Biochemist: The target is a cobalamin-dependent protein from Micromonosporaceae.

Target sequence: MDLVIVLRYRKAVTYGLHVLLGALEEHDTPTRYDVRFATTPEATAEEIEAALARAPRVLVLWSFYSPDAEALAAELATIRSKVDSPRVRHVAGGVHATAEPVQTLDAGWDVAAVGEGRPRCSRSSTRAATRPACPAWSTATPPARS

Starting binder: GPSITLFAKNGNVYVVEFPDDDLDDEEQFARAALAFIALWLSGEEDSKEPTSYPVSDKLKVISDKLDDDN

Predicted starting complex, target first:
Amino acid sequence: MDLVIVLRYRKAVTYGLHVLLGALEEHDTPTRYDVRFATTPEATAEEIEAALARAPRVLVLWSFYSPDAEALAAELATIRSKVDSPRVRHVAGGVHATAEPVQTLDAGWDVAAVGEGRPRCSRSSTRAATRPACPAWSTATPPARS
Amino acid sequence: GPSITLFAKNGNVYVVEFPDDDLDDEEQFARAALAFIALWLSGEEDSKEPTSYPVSDKLKVISDKLDDDN
């Protein structure tokens, strides 16, 4: 066993992570891994301890929004008080880590994964008329005819 | 193409480029996690200099596999 991945996520691992891990299972590399789920700090610490007994590396993945960041930082501190090792890495991603990477690292995560910021209108580009907020006077255009 | 940046607590910064530019937050994090695994297994996560980490053929194969499995 080369790696154990522990998913600390309040809702089941998102669809993208599940499909990614499934593709890793079909990968023909020598990397052998296992995936464990945990929903409490106590369960997370137990999974890390069990993983350290059977793999040289343990990766703990966290994904959360800003309203949860303070509570999850307290969970991280609890987990580290029970098990802390240079063979364990805690990686935070998602909306909060992208918006506040320095704060995320200061709170105790080992890595903050920052996605590329997209304009708010990137999803709205399918509607063509969506724009960043503009002064109303700059849009005084006659009604569209065709 | 698009990139994901990994900020490590030890001050290291890793930039990972992907060919696909239409990823939601969860898909981006999945690729960041894969990139970190590759860096960690290689020992490169200890580098002190900022590193652009291009998407390997393996990351592309995994990405294509994710599309096929859906």
């Amino acid at each position: 066993m080369d790696l154990v991945i522990v998913l600390r996520y309040r809702k089941a691992v998102t669809y993208g992570l599940h499909v990614l891990l499934g593709a890793l299972e079909e990968h023909d590399t020598p990397t052998r891994y296992d995936v464990r789920f945990a929903t409490t700090p106590e369960a997370t610490a137990e999974e890390i301890e069990a993983a350290l007994a059977r793999a040289p590396r343990v990766l703990v993945l966290w994904s959360f929004y800003s309203p949860d960041a303070e509570a999850l930082a307290a969970e991280l501190a609890t987990i580290r008080s029970k098990v802390d090792s240079p063979r364990v890495r805690h990686v935070a991603g998602g909306v909060h880590a992208t918006a506040e990477p320095v704060q995320t690292l200061d709170a105790g995560w080992d890595v903050a994964a920052v996605g590329e910021g997209r304009p708010r209108c990137s999803r709205s580009s399918t509607r063509a008329a969506t724009r960043p907020a503009c002064p109303a006077w700059s849009t005084a255009t006659p009604p569209a005819r065709s | 193409g698009p990139s994901i940046t990994l900020f490590a607590k030890n001050g290291n910064v890793y930039v990972v480029e992907f060919p696909d530019d239409d990823l939601d937050d969860e898909e981006q994090f999945a690729r960041a996690a894969l990139a970190f695994i590759a860096l960690w297994l290689s020992g490169e996560e200890d580098s002190k200099e900022p590193t652009s980490y291009p998407v390997s053929d393996k990351l592309k194969v995994i990405s294509d596999k994710l599309d096929d499995d859906n």

Structural biologist: All structures and binding effects here are computed predictions, not experimental measurements.

Biochemist: What happens with L34M, L41A, E45F and N70G in the binder?

Structural biologist: In the first helix, L34 contacts target L20 and L24, and L41 contacts target T31 and R57. Loop residue E45 forms a salt bridge with target R89, while N70 has no lasting partner. The predicted effect is negative, and the binder cannot be placed reliably. Shrinking L41 and removing the charge pair may both contribute. The starting design stays.

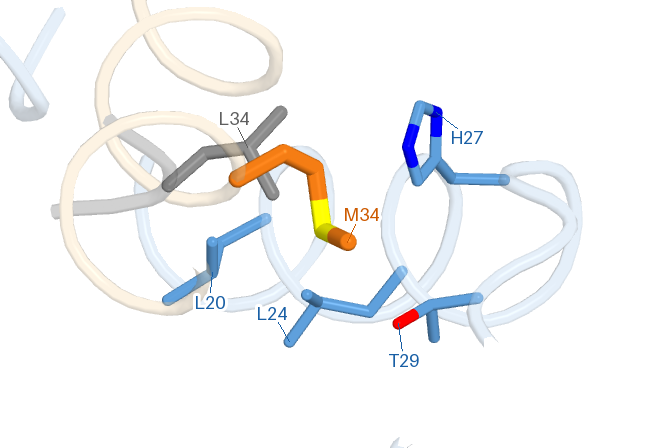
L34M near target L20, L24 and H27, with the old side chain gray, the new one orange and target residues blue. Dashes in these pictures mark polar contacts in a single prediction; the description keeps to bonds found in a majority of the models.

Biochemist: How about E26H, F29N and K65Y?

Structural biologist: Helix residue F29 sits among target L61, W62, S63, V91, A92, G93 and A113. E26 grazes the target around Y15, and K65 has no regular contact. This variant is predicted to destabilize the complex, leaving its geometry uncertain. A small polar amide probably replaces the ring poorly in that largely nonpolar pocket.

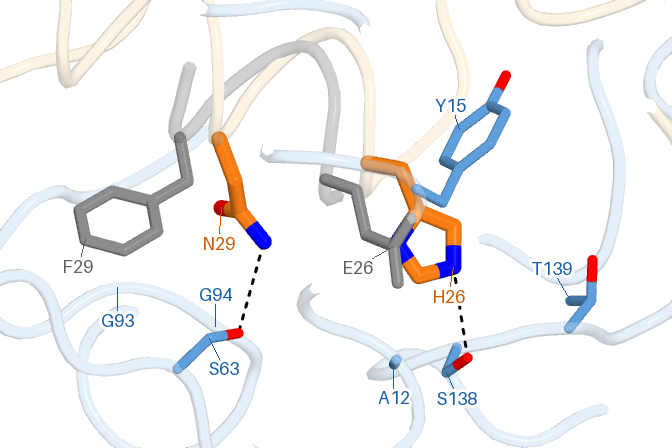
F29N and E26H near target Y15, S63 and G93.

Biochemist: And I4F, E26L, F29Q and I37L?

Structural biologist: Besides positions 26 and 29, this changes strand residue I4, which brushes target V114 and G115, and helix residue I37, which meets target L3 and L59. It is expected to reduce affinity, again without a dependable binding mode. A polar residue at 29 is the recurring suspect, though it is never introduced alone.

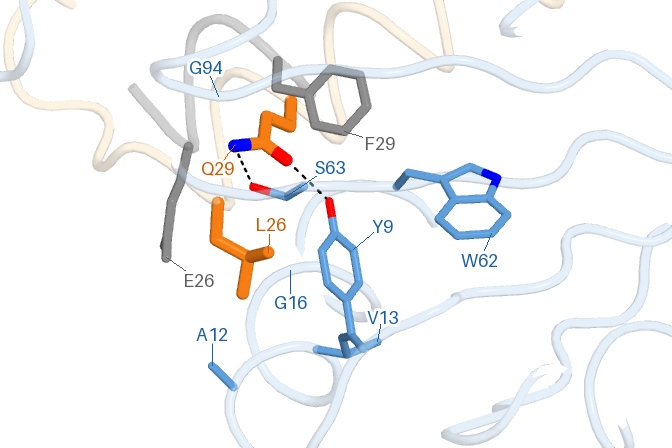
F29Q and E26L near target G16, W62 and S63.

Biochemist: What do T5V, F7L and A8L do?

Structural biologist: All lie in the first strand. T5 and F7 form backbone hydrogen bonds with target V114 and A112, the F7 ring touches target P101 and V114, and A8 only skims the surface. The predicted effect is positive, making this the best design so far. The backbone bonds persist, L7 contacts target P101 and L105, and L8 rests against target V111. Better nonpolar packing along the paired strands is plausible, but no single mutation can take the credit.

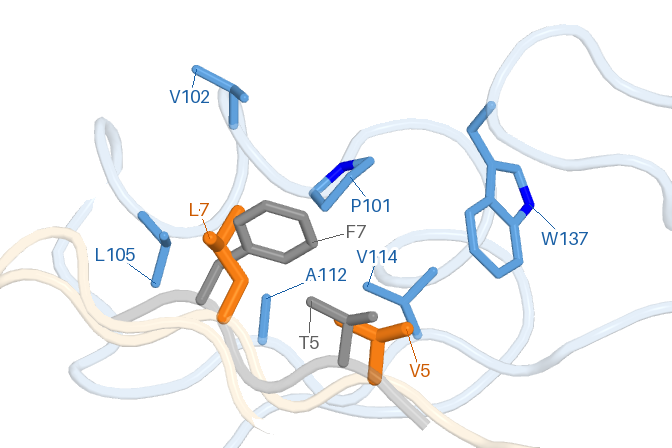
F7L and T5V near target P101, L105, A112 and V114.

Biochemist: What about Q28A on that background?

Structural biologist: Q28, in the first helix, hydrogen-bonds to the backbone of target E116. Predicted affinity is essentially unchanged, so Q28 stays. Alanine loses that bond, while binder I4 gains contact with target A113 and binder L23 forms a backbone bond with target R118. The original bond seems dispensable, or is compensated.

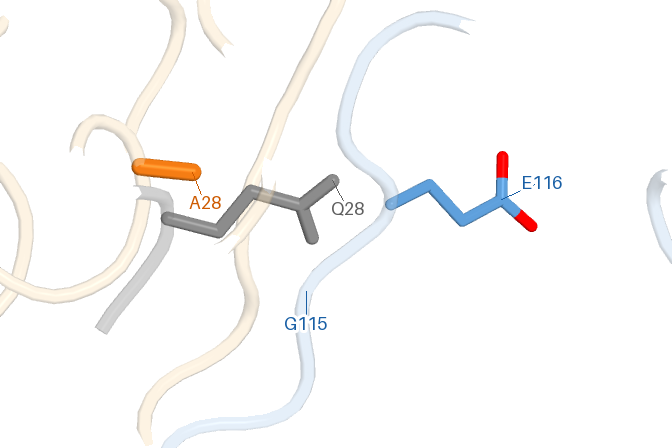
Q28A beside target G115 and E116.

Biochemist: Suppose we take D22E, A33H, E45D and D46I.

Structural biologist: Loop residues D22 and E45 form salt bridges with target R118 and R89, D46 lightly touches that same R89, and helix residue A33 lies against target L61. The predicted effect is strongly negative, with no trustworthy placement. I suspect histidine is too bulky and polar for the space alanine occupies, although the other mutations may contribute.

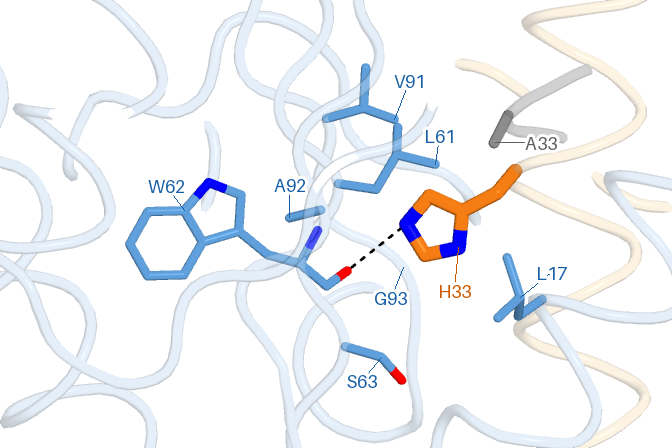
A33H near target L17, L61 and V91.

Biochemist: And K58S alone?

Structural biologist: This loop lysine has no persistent target partner. The predicted effect is neutral, and the mutation is not kept. Serine finds no partner either, which may explain the tolerance. The binder moves, its I4 gaining contact with target A113 and its K9 losing packing against target D110.

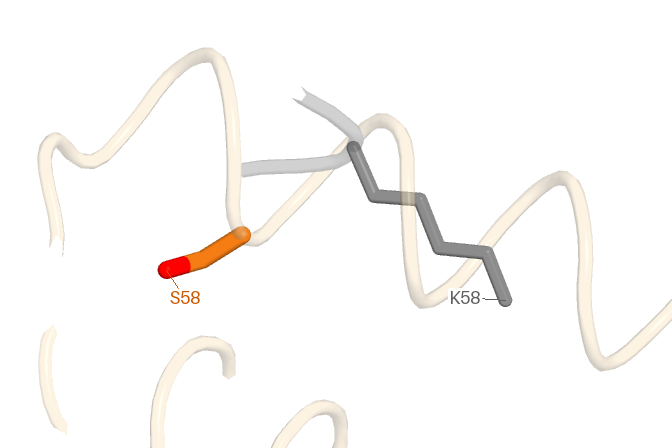
K58S, with the old binder overlaid on the new pose and no target residue close enough to draw.

Biochemist: How does L59V fare?

Structural biologist: Binder L59, in the same loop, also makes no sustained contact. The mutation is predicted to stabilize the complex and joins the best design so far. Valine likewise stays off the target. Binder I4 picks up target A113, but it does so in both neutral variants too, so the contacts don't explain the gain.

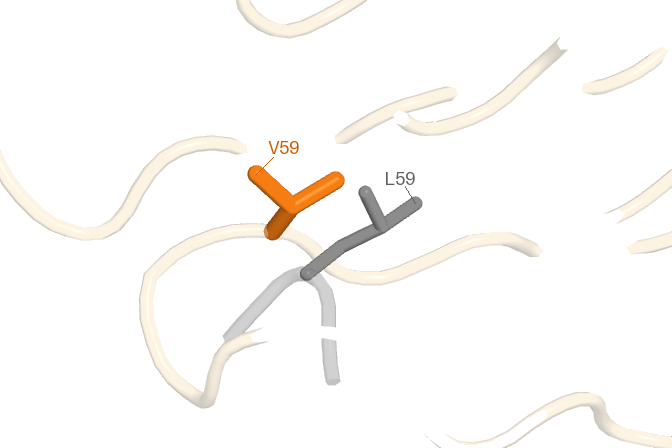
L59V, with no target residue close enough to draw.

Biochemist: What comes of L8V, D25E and E45Y?

Structural biologist: L8 leans on target V111, D25 at the start of the helix grazes target R118, and E45 pairs with target R89. Together they are expected to reduce affinity. The binder repositions and E25 reaches target G94 and V95, but V8 and Y45 make only glancing contacts. The lost salt bridge and weaker strand packing may outweigh that addition.

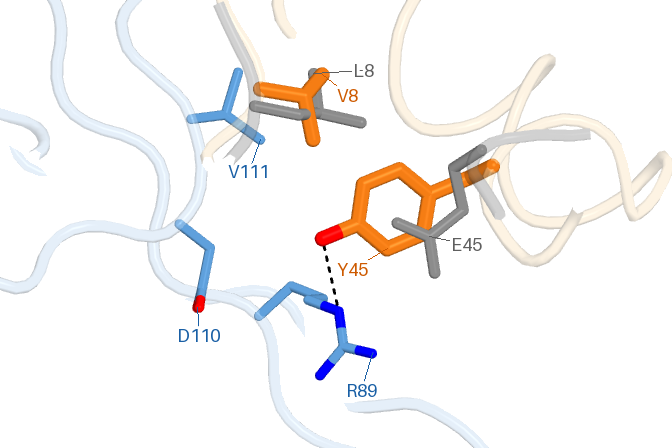
L8V and E45Y near target R89, D110 and V111.

Biochemist: And S3W, K9L, F36Y and D46Y?

Structural biologist: Strand residue S3 hydrogen-bonds to target E116. K9, just past the strand, bonds to the backbones of target G108 and D110 but lies near the like-charged target R80. Helix residue F36 contacts target L59, R89, V91 and V111, and D46 skims target R89. The predicted effect is negative. In an altered pose, Y36 adds a hydrogen bond to target R89, L9 meets target L105, and Y46 remains marginal. However, W3 loses its bonds to target E116 and L9 the one to target G108, which may be the cost.

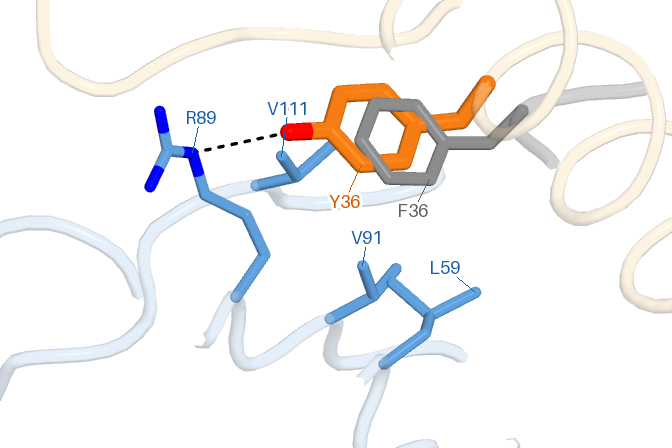
F36Y among target L59, R89, V91 and V111.

Biochemist: What about L8I, F29L and E45D?

Structural biologist: These alter the contact with target V111, the ring in the pocket and the salt bridge to target R89. Expected affinity hardly changes, and the variant is set aside. The binder shifts, I8 and L29 touch only lightly, D45 keeps the bridge, and binder Q28 gains contacts with target G115 and E116. Position 29 apparently tolerates a smaller side chain that remains hydrophobic.

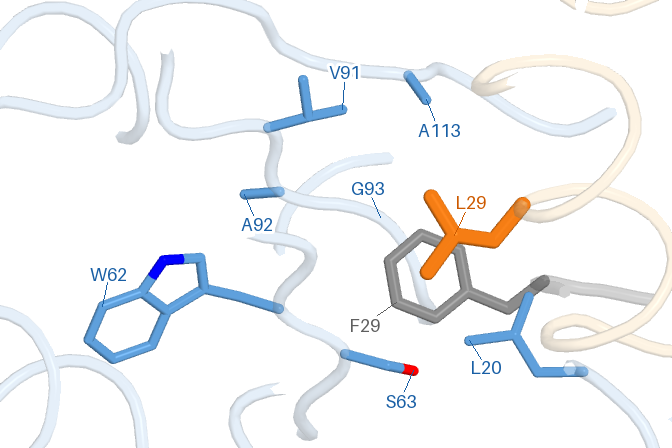
F29L near target W62, S63, V91 and G93.

Biochemist: How do D25E, F36Y and K58F compare?

Structural biologist: D25 grazes target R118, F36 occupies its patch around target V91, and K58 now forms a salt bridge with target E26. The variant is predicted neither to stabilize nor to destabilize the complex appreciably, and is not adopted. With the binder displaced, E25 brushes target V95, F58 loses the bridge, and Y36 again bonds to target R89. Gains and losses may cancel.

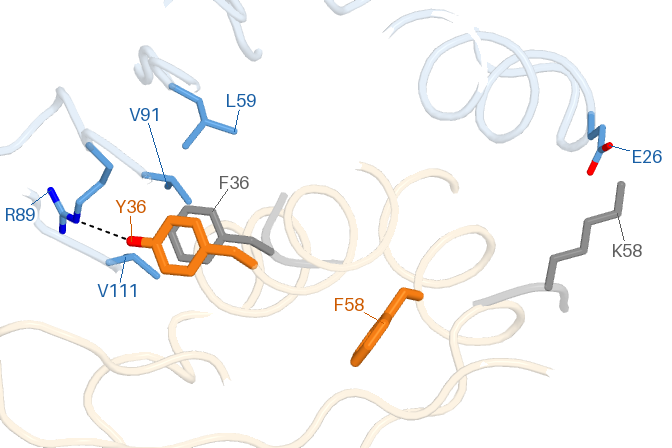
F36Y and K58F with target E26, L59, R89 and V91.

Biochemist: And I4V, P19D, D24S and L41I?

Structural biologist: I4 contacts target A113, V114 and G115, L41 contacts target R57, and loop residues P19 and D24 have no stable partners. This combination is expected to enhance affinity and becomes the best design so far. V4 retains only target A113, D19 stays free, S24 skims target V19, and I41 touches both target T31 and R57. Binder E26 also meets target V19 as the pose adjusts. The helix may sit better, but individual contributions are unresolved.

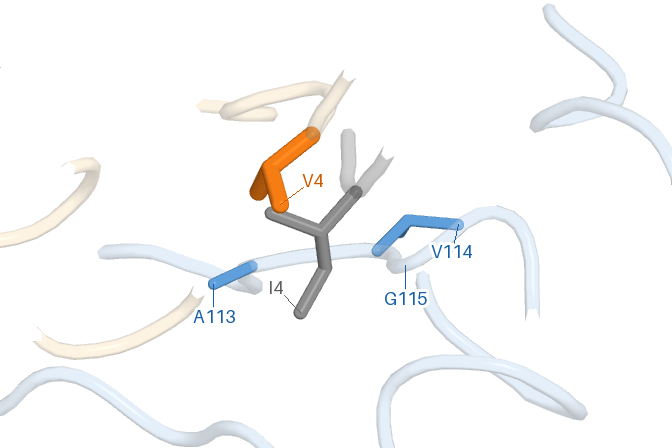
I4V beside target A113, V114 and G115.

Biochemist: What happens with F18Y, S56D and D69L?

Structural biologist: Loop residue S56 grazes target H27, while F18, in another loop, and D69, in the second helix, lack consistent contacts. The predicted effect is positive, and these mutations are carried forward. Among the new residues only Y18 reaches the target, faintly, at E116. The binder resettles, its E26 meeting target L20 and its Q28 bonding to target E116, while its V4 and L6 leave target A113. The benefit may be indirect.

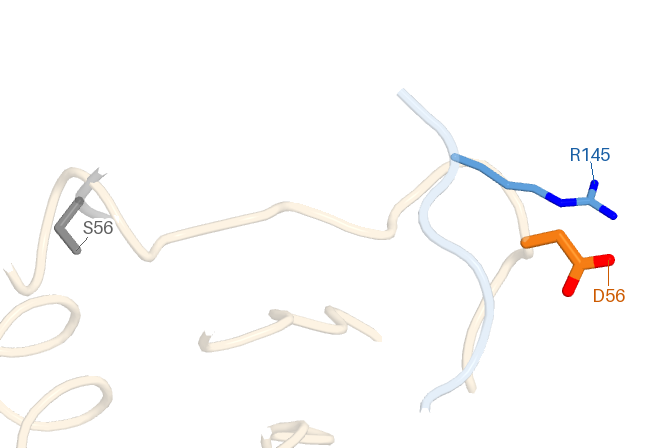
S56D near target R145, with the old binder overlaid on the new pose.

Biochemist: What about L23E, I41W and N70S?

Structural biologist: I41 lies against target T31 and R57, whereas L23 and N70 make no regular contact. The variant is predicted to destabilize the complex greatly. W41 reaches target D2, P30 and R57, but the binder moves, its R31 losing target H27 and its I37 losing target T31. The large indole may pry the helix away, though the other mutations could matter.

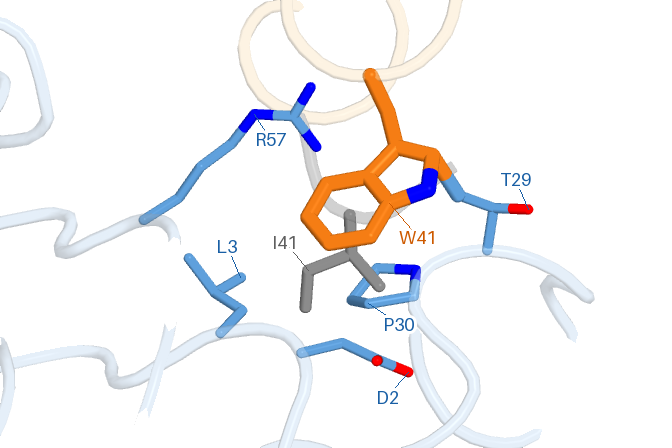
I41W near target D2, P30 and R57, with the old binder overlaid on the new pose.

Biochemist: And P2R, A30R and L34I?

Structural biologist: P2 brushes target E116. On the helix, A30 contacts target A23 and L24, and L34 contacts target L24 and H27. The mutations are expected to reduce affinity. R2 remains peripheral, R30 moves onto target G16, L17 and L20, and I34 onto target L20, L21 and L24. Binder E26 loses its packing there. A long, charged arginine probably suits this nonpolar face poorly and displaces the helix.

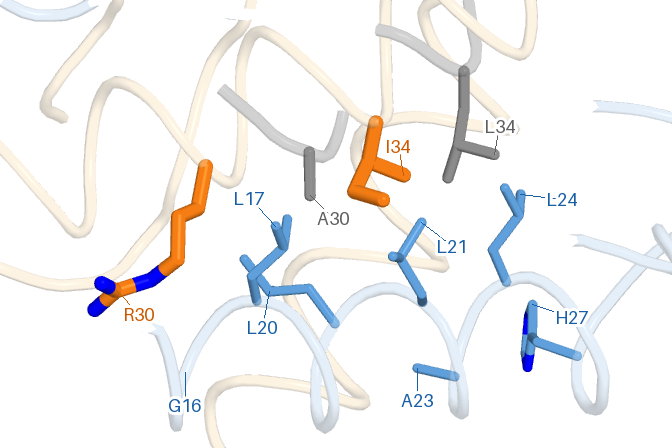
A30R and L34I near target G16, L17, L20 and L24.

Biochemist: Which design is best overall?

Structural biologist: The one combining I4V, T5V, F7L, A8L, F18Y, P19D, D24S, L41I, S56D, L59V and D69L. Its modelled interface is confident, and its predicted binding is far better than the starting design's.

Final binder: GPSVVLLLKNGNVYVVEYDDDDLSDEEQFARAALAFIALWISGEEDSKEPTSYPVDDKVKVISDKLDDLN

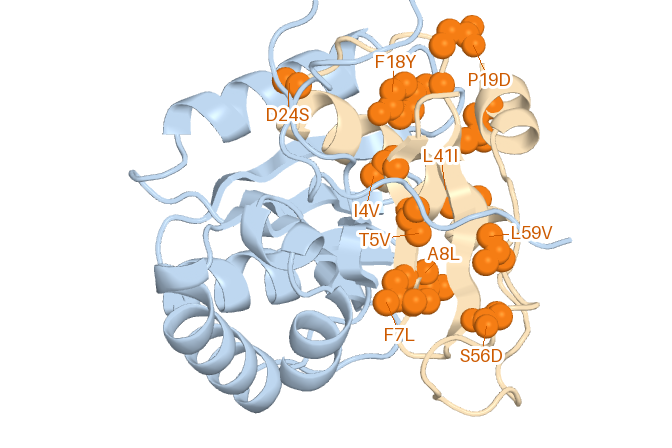
The whole final complex, target pale blue and binder pale orange, with side chains that differ from the start as orange spheres.

Biochemist: So what does this target want?

Structural biologist: The predictions favor a strand and a helix working together. Binder positions 5, 7 and 9 pair through their backbones with target V114, A112 and D110, while leucines at 6 to 8 cover target P101, L105 and V111. The helix presents a hydrophobic face: F29 in the pocket by target W62, small alanines at 30 and 33, aliphatic residues at 34, 37 and 41, and aromatic F36 and W40 against target L59 and R89.

With less certainty, since these mutations come in groups, the predictions argue against polar amides at 29, bulky or charged residues at 30 and 33, and either alanine or tryptophan at 41. They also lean toward keeping S3 and K9 for their hydrogen bonds, and an acidic residue at 45.